Engineer: The target is an SDR family NAD(P)-dependent oxidoreductase from Actinomycetes.

Target sequence: MFGAVWVVQAALPYLREQRSGHIIQLSSAAGVIAMPLGGAYHASKWALEGLNEALAGEVAEFGVKVTIIEPGGFATRNGDNPDPLANGYMAKPDPAYDGLRQHLGAMAGRMPAGDPAAAAQALLKLVDSANPPVRVLFGKGFHPLIERAYADRLKTWADWQDLSIEAHGNLEAR

Starting minibinder: MKGIVKIIPINSIDDKDPDKLDFKFHIKIFNEKPTVKQLDDFLIEFIKKDKKFKKKSIELDQQ

Predicted complex (target, then binder):
Amino acid sequence: MFGAVWVVQAALPYLREQRSGHIIQLSSAAGVIAMPLGGAYHASKWALEGLNEALAGEVAEFGVKVTIIEPGGFATRNGDNPDPLANGYMAKPDPAYDGLRQHLGAMAGRMPAGDPAAAAQALLKLVDSANPPVRVLFGKGFHPLIERAYADRLKTWADWQDLSIEAHGNLEAR
Amino acid sequence: MKGIVKIIPINSIDDKDPDKLDFKFHIKIFNEKPTVKQLDDFLIEFIKKDKKFKKKSIELDQQ
Repeated sequence: MFGAVWVVQAALPYLREQRSGHIIQLSSAAGVIAMPLGGAYHASKWALEGLNEALAGEVAEFGVKVTIIEPGGFATRNGDNPDPLANGYMAKPDPAYDGLRQHLGAMAGRMPAGDPAAAAQALLKLVDSANPPVRVLFGKGFHPLIERAYADRLKTWADWQDLSIEAHGNLEAR
Repeated sequence: MKGIVKIIPINSIDDKDPDKLDFKFHIKIFNEKPTVKQLDDFLIEFIKKDKKFKKKSIELDQQ
């Protein structure tokens, strides 16, 4: 863990001194939503999202930009779909999840893979941007899924806010 | 060009211990603005490494 953090930290003094630069982190759409049966992958990508969002806030005053790229599934140069779930991969399947596993594999197989040459052109536009975003999706399949996931999260937080306030309590009244 | 563009890559599998899921960053540093070919080569490398990482992550989840 610390080794990865040290590599980023070694570059920061140079970027801060020159007061320019663009740190571009490759994450995934799996870093902003989570699907069943992929928890470790999602956890790793969610950690990258949090790390780089915090970094963006830390370096903004120095004119250093941070953008988190969130790709969906992208093909290799051979046109292969890289998603193991789309190819039916399971290392040691638990039969209790057979129906869920089949459903998720079928969904992943129907999602069109992105073209890495198109992604390279898009990335060049980000490099050229004067005001790049902190995060951006690469691909066309995940936007509605992410939009719905965030709407559901916002609704849940709103619906349960009375409990959230109650849980804070009032130390002054004790 | 004035800005150094740094593309900080992904988590990877530890090549020295393939049974260990490792949270490594492979940094690509561009001292000048990268060409589209350099970005394409970098993205292909990312896609291949991320596929291996996802496969290993699935294996760990389902043990």

Analyst: All structures here are computed rather than measured, as is every judgment that a change strengthens, weakens or preserves binding.

Engineer: What does K55F/Q62E do to the binder?

Analyst: It ranks far lower, so the starting design remains the reference. K55 lay against target Y89 and Q62 against target M90. The candidate has no reliable pose, so contacts cannot show which replacement is responsible.

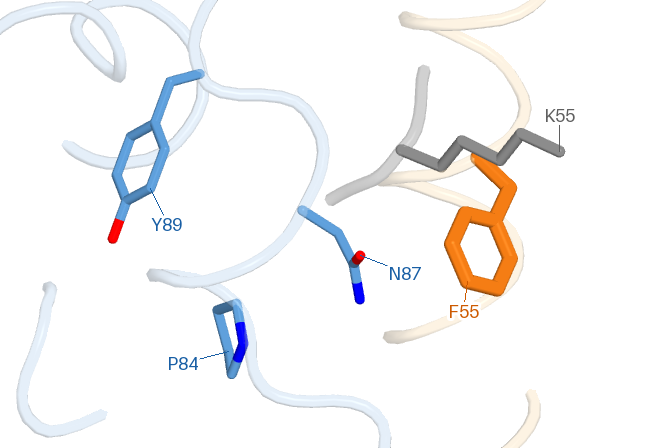
K55F beside target P84, N87 and Y89, with old side chains gray, new ones orange and target residues blue in all close-ups. Throughout, dashed lines are the polar contacts of just the one model drawn; the description keeps to bonds found in a majority of the models.

Engineer: And P9E/D40E?

Analyst: This pair is expected to enhance affinity and becomes the reference. Position 40 trades a salt bridge with target R77 for packing on target A117. Neither residue at position 9 makes a steady contact, though removing proline may suit that binder strand.

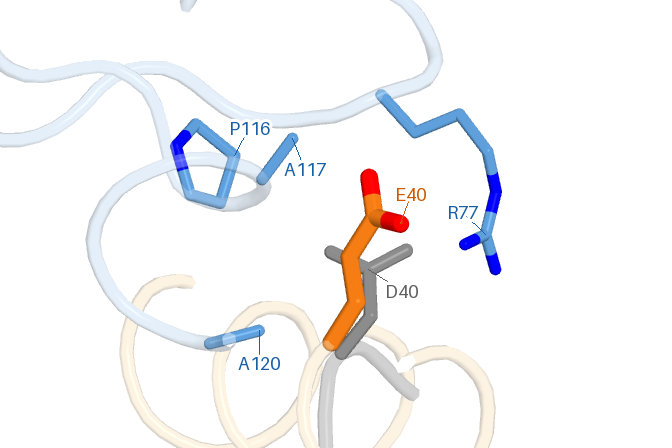
D40E with target R77, P116, A117 and A120.

Engineer: How does K2E/I8M fare?

Analyst: It ranks about level, and the reference stays. Binder M8 keeps the backbone hydrogen bonds to target I24 and L26 and adds packing on target V8, without evident benefit. Position 2 goes from grazing target Q18 to no steady contact.

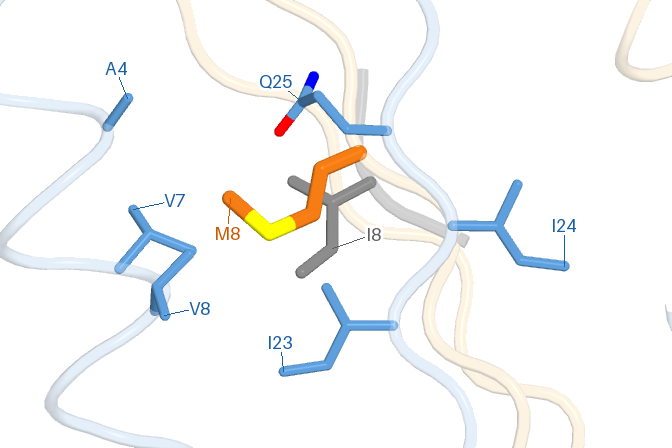
I8M with target V8, I24 and Q25.

Engineer: What about K6L/K48E?

Analyst: It ranks higher, and both replacements carry forward. Position 6 loses packing on target L15, which binder I4 takes up, but still pairs with target H22 and I24. E48 rests on target T76 as lysine did; an acid may be more welcome near target R77.

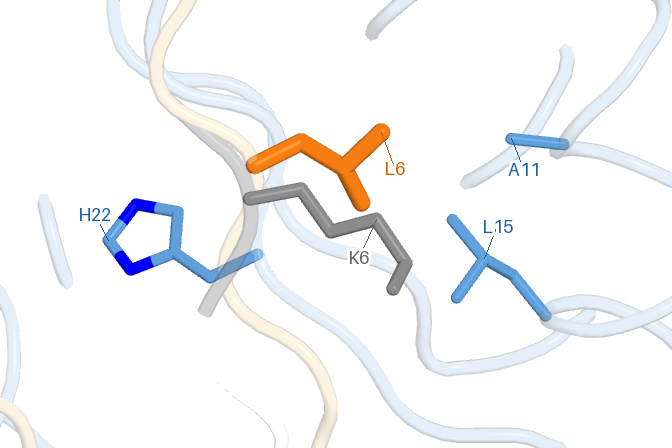
K6L with target A11, L15 and H22.

Engineer: Suppose we make P34D/E48D?

Analyst: That is expected to reduce affinity, so we keep the reference. D48 forms a salt bridge with target R77 in place of packing on T76. However, binder K33 loses its contacts with target L124 and D128, perhaps because its loop needs the neighboring proline.

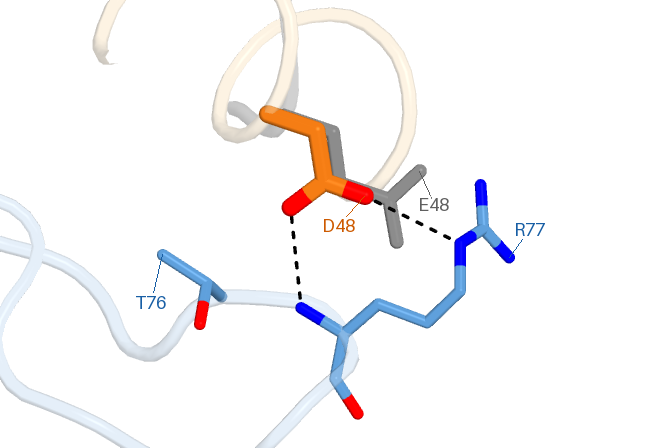
E48D with target T76 and R77.

Engineer: And P34R/E59D?

Analyst: This ranks far below the reference. R34, where proline only brushed the target, takes over target L124 and D128 while binder K33 again loses them. The shorter D59 keeps its hydrogen bond to target Y89 but no longer reaches A91. Either replacement could account for the drop.

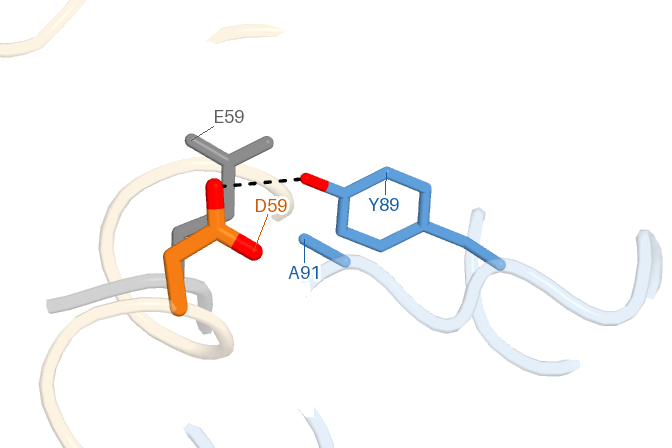
E59D with target Y89 and A91.

Engineer: What happens with I10V/F53W?

Analyst: Predicted affinity is essentially unchanged, as is the reference. The smaller V10 loses packing on target A4 and L48, while W53 adds contact with target A40 and a hydrogen bond to S44. The loss and gain may cancel.

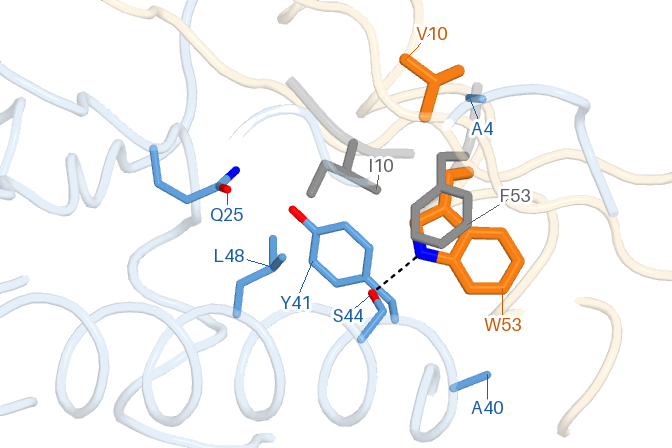
F53W and I10V with target A4, A40, Y41, S44 and L48.

Engineer: How about I47Q/E48G?

Analyst: A large reduction in affinity is expected, so neither stays. Position 47 gives up target T76, though glutamine hydrogen-bonds to the backbone of target F74. G48 loses T76 too, and glycine's flexibility may weaken the binder's helix.

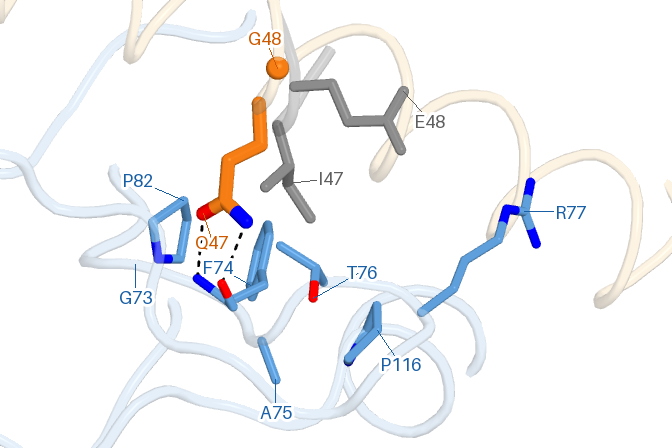
I47Q and E48G with target F74, T76 and P82.

Engineer: Where does V36L/L43E land?

Analyst: Much lower than the reference, with no trustworthy pose. Binder V36 touched target Q121, and L43 sat among target L26, A119, A120 and L123. Burying a charge in that nonpolar patch is the likely cost, although L43E is not tested alone.

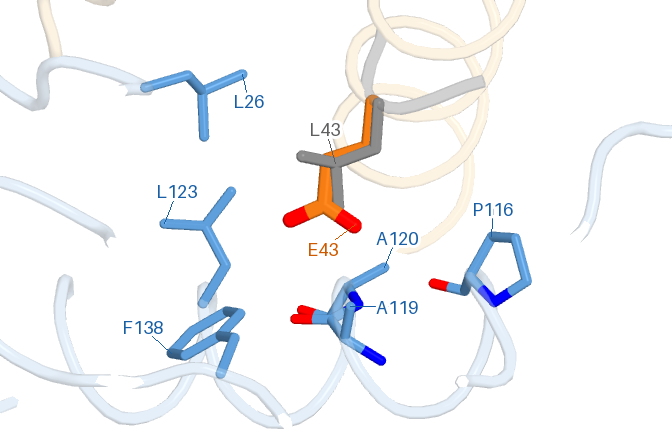
L43E with target L26, A119, A120 and L123.

Engineer: And K33R/I47N?

Analyst: It ties with the reference and is not adopted. R33 preserves the contacts with target L124 and D128. N47 leaves target T76 but touches G73 and hydrogen-bonds to the F74 backbone, so this site seems able to accept a polar side chain.

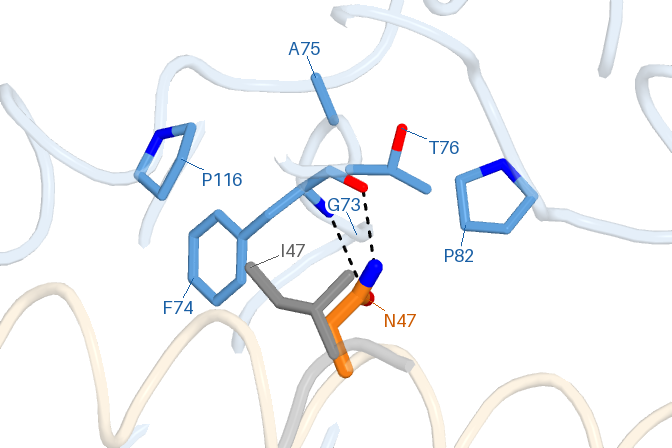
I47N with target G73, F74 and T76.

Engineer: What comes of K55I/S57V?

Analyst: The candidate ranks far lower and is dropped. Position 55 still touches target P84 and Y89, and position 57 target A40 and Y41, so their contacts do not explain it. Both new side chains branch close to the backbone, which helices often disfavor.

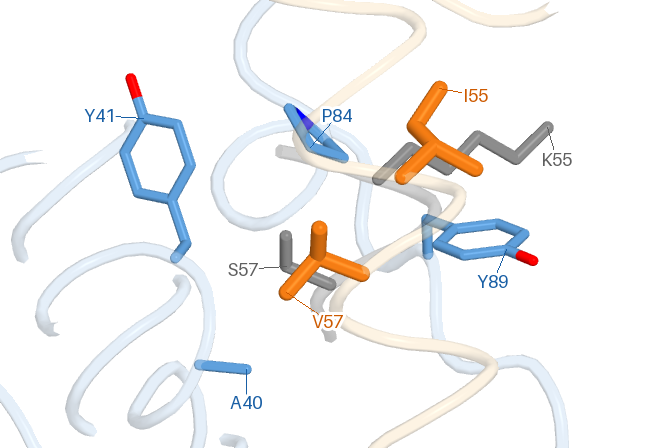
S57V and K55I with target A40, Y41, P84 and Y89.

Engineer: And I44Q/S57V?

Analyst: Affinity is expected to fall, leaving the reference in place. Q44 retains packing on target R77 and P116 and adds a hydrogen bond to the R77 backbone; V57 keeps serine's partners. Appearing in two lower-ranked candidates makes S57V suspect, without isolating it.

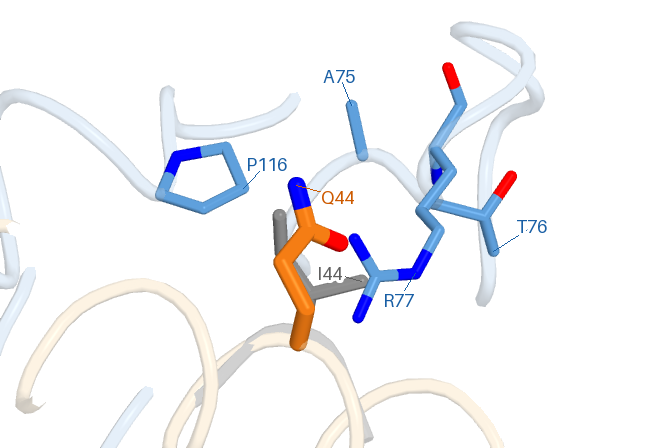
I44Q with target T76, R77 and P116.

Engineer: What does G3N/V5K give?

Analyst: It ranks higher and becomes the reference. N3, like glycine, only grazes target Q18. Position 5 exchanges packing on target I24 and V127 for backbone pairing with H22, while binder L6 loses its pairing and packs against target H22. The binder strand seems to slide into a new register, perhaps a better fit.

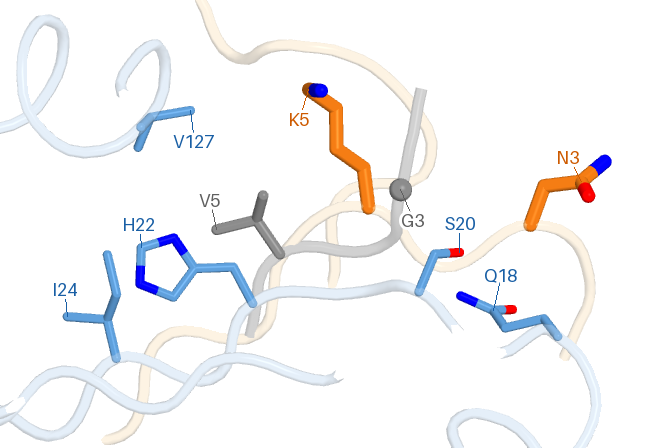
V5K and G3N with target Q18, H22, I24 and V127.

Engineer: How does I44E/D50E compare?

Analyst: No real change in affinity is expected, so the reference holds. E44 keeps isoleucine's packing and adds a salt bridge to target R77. E50 preserves the hydrogen bond to target Y41 and the salt bridge to K45. Both sites appear to tolerate glutamate.

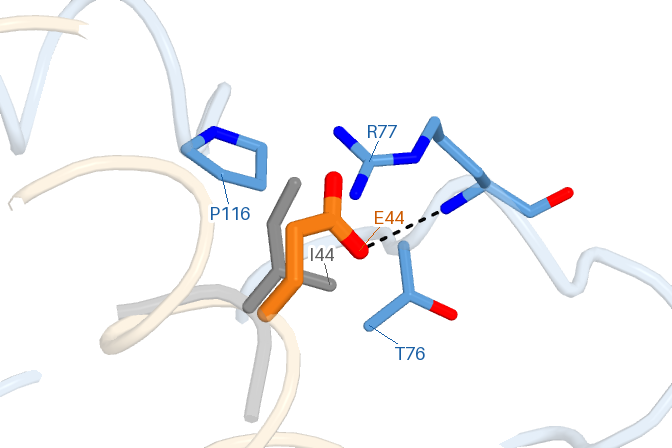
I44E with target T76, R77 and P116.

Engineer: And I10F/F53L?

Analyst: These are expected to enhance affinity, and both join the reference. F10 packs on target L26 as isoleucine did, while L53 keeps target Y41 but loses S44. Binder I8 and L43 also gain contact with target L26, suggesting tighter nonpolar packing there, though neither replacement can be credited alone.

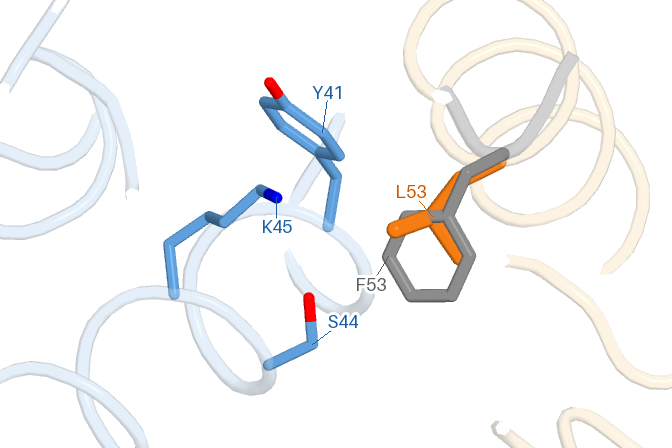
F53L with target Y41, S44 and K45.

Engineer: What about E9I/D50L?

Analyst: It ranks far lower and is discarded. I9 keeps the backbone pairing but loses glutamate's hydrogen bond to target W6. L50 loses the hydrogen bond to target Y41 and the salt bridge to K45, and the pose shifts. Nonpolar side chains cannot supply these bonds, which plausibly explains the fall.

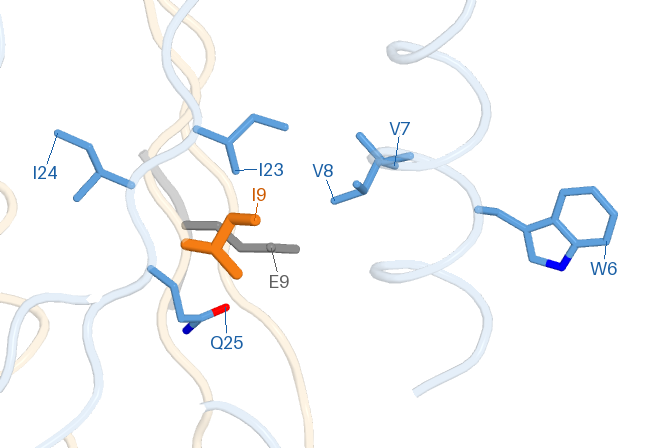
E9I with target W6, I24 and Q25.

Engineer: And K24P/E48G?

Analyst: Expected affinity drops sharply, so the reference stands. Binder E48 had by now formed a salt bridge with target R77, whereas glycine only skims target F74, A75, T76 and P82. Position 24 has no steady contact either way, but proline could disrupt the binder's second strand.

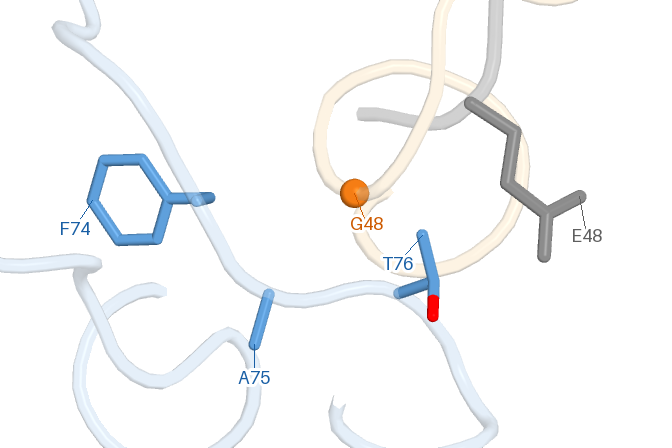
E48G with target F74, A75 and T76, the old binder laid onto the new pose.

Engineer: How does I4T/E40Y do?

Analyst: It ranks about the same and is not kept. T4 retains packing on target L15 and the backbone hydrogen bond to Q18. Y40 adds target P116 to glutamate's partners, A117 and A120, while binder E48 loses its salt bridge to target R77.

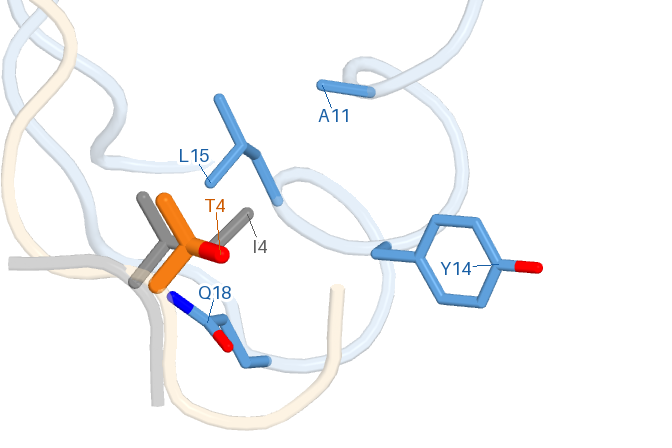
I4T with target A11, Y14, L15 and Q18.

Engineer: Which design is best overall?

Analyst: The one carrying G3N/V5K/K6L/P9E/I10F/D40E/K48E/F53L. It ranks far higher than the start, with a confidently predicted interface.

Final sequence: MKNIKLIIEFNSIDDKDPDKLDFKFHIKIFNEKPTVKQLEDFLIEFIEKDKKLKKKSIELDQQ

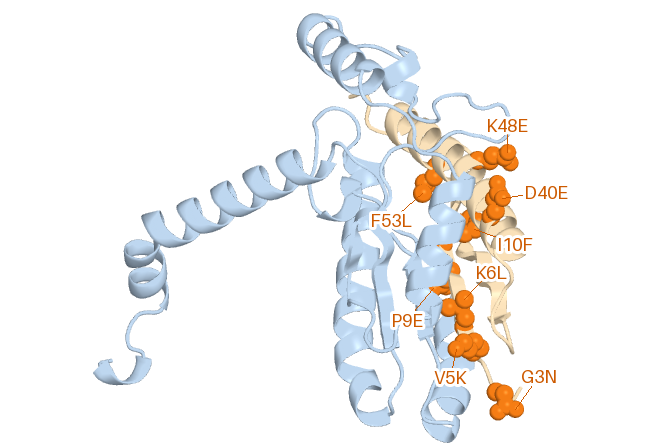
The whole final complex, target pale blue and binder pale orange, with side chains that differ from the start as orange spheres.

Engineer: So what does this target want from a binder?

Analyst: The predictions favor a strand that pairs through binder K5, I7 and E9 with the target backbone from H22 to L26. Nonpolar side chains at binder 6, 8 and 10 cover target I24, L26 and V127, while the helix's L39, L43 and F46 together cover target L26, A120 and L123.

Around that core, they favor acids at binder 9 for target W6, at 48 for target R77 and at 50 for target Y41 and K45. They also favor a positive side chain at binder 33 for target D128, and leucine at 53 together with phenylalanine at 10. Positions 4, 40, 44 and 47 look more tolerant.

Because replacements came in pairs, the cautions are inferences: avoid a charge at binder 43, glycine at 48, valine at 57, proline at 24, nonpolar residues at 9, 50 or 55, and replacing P34.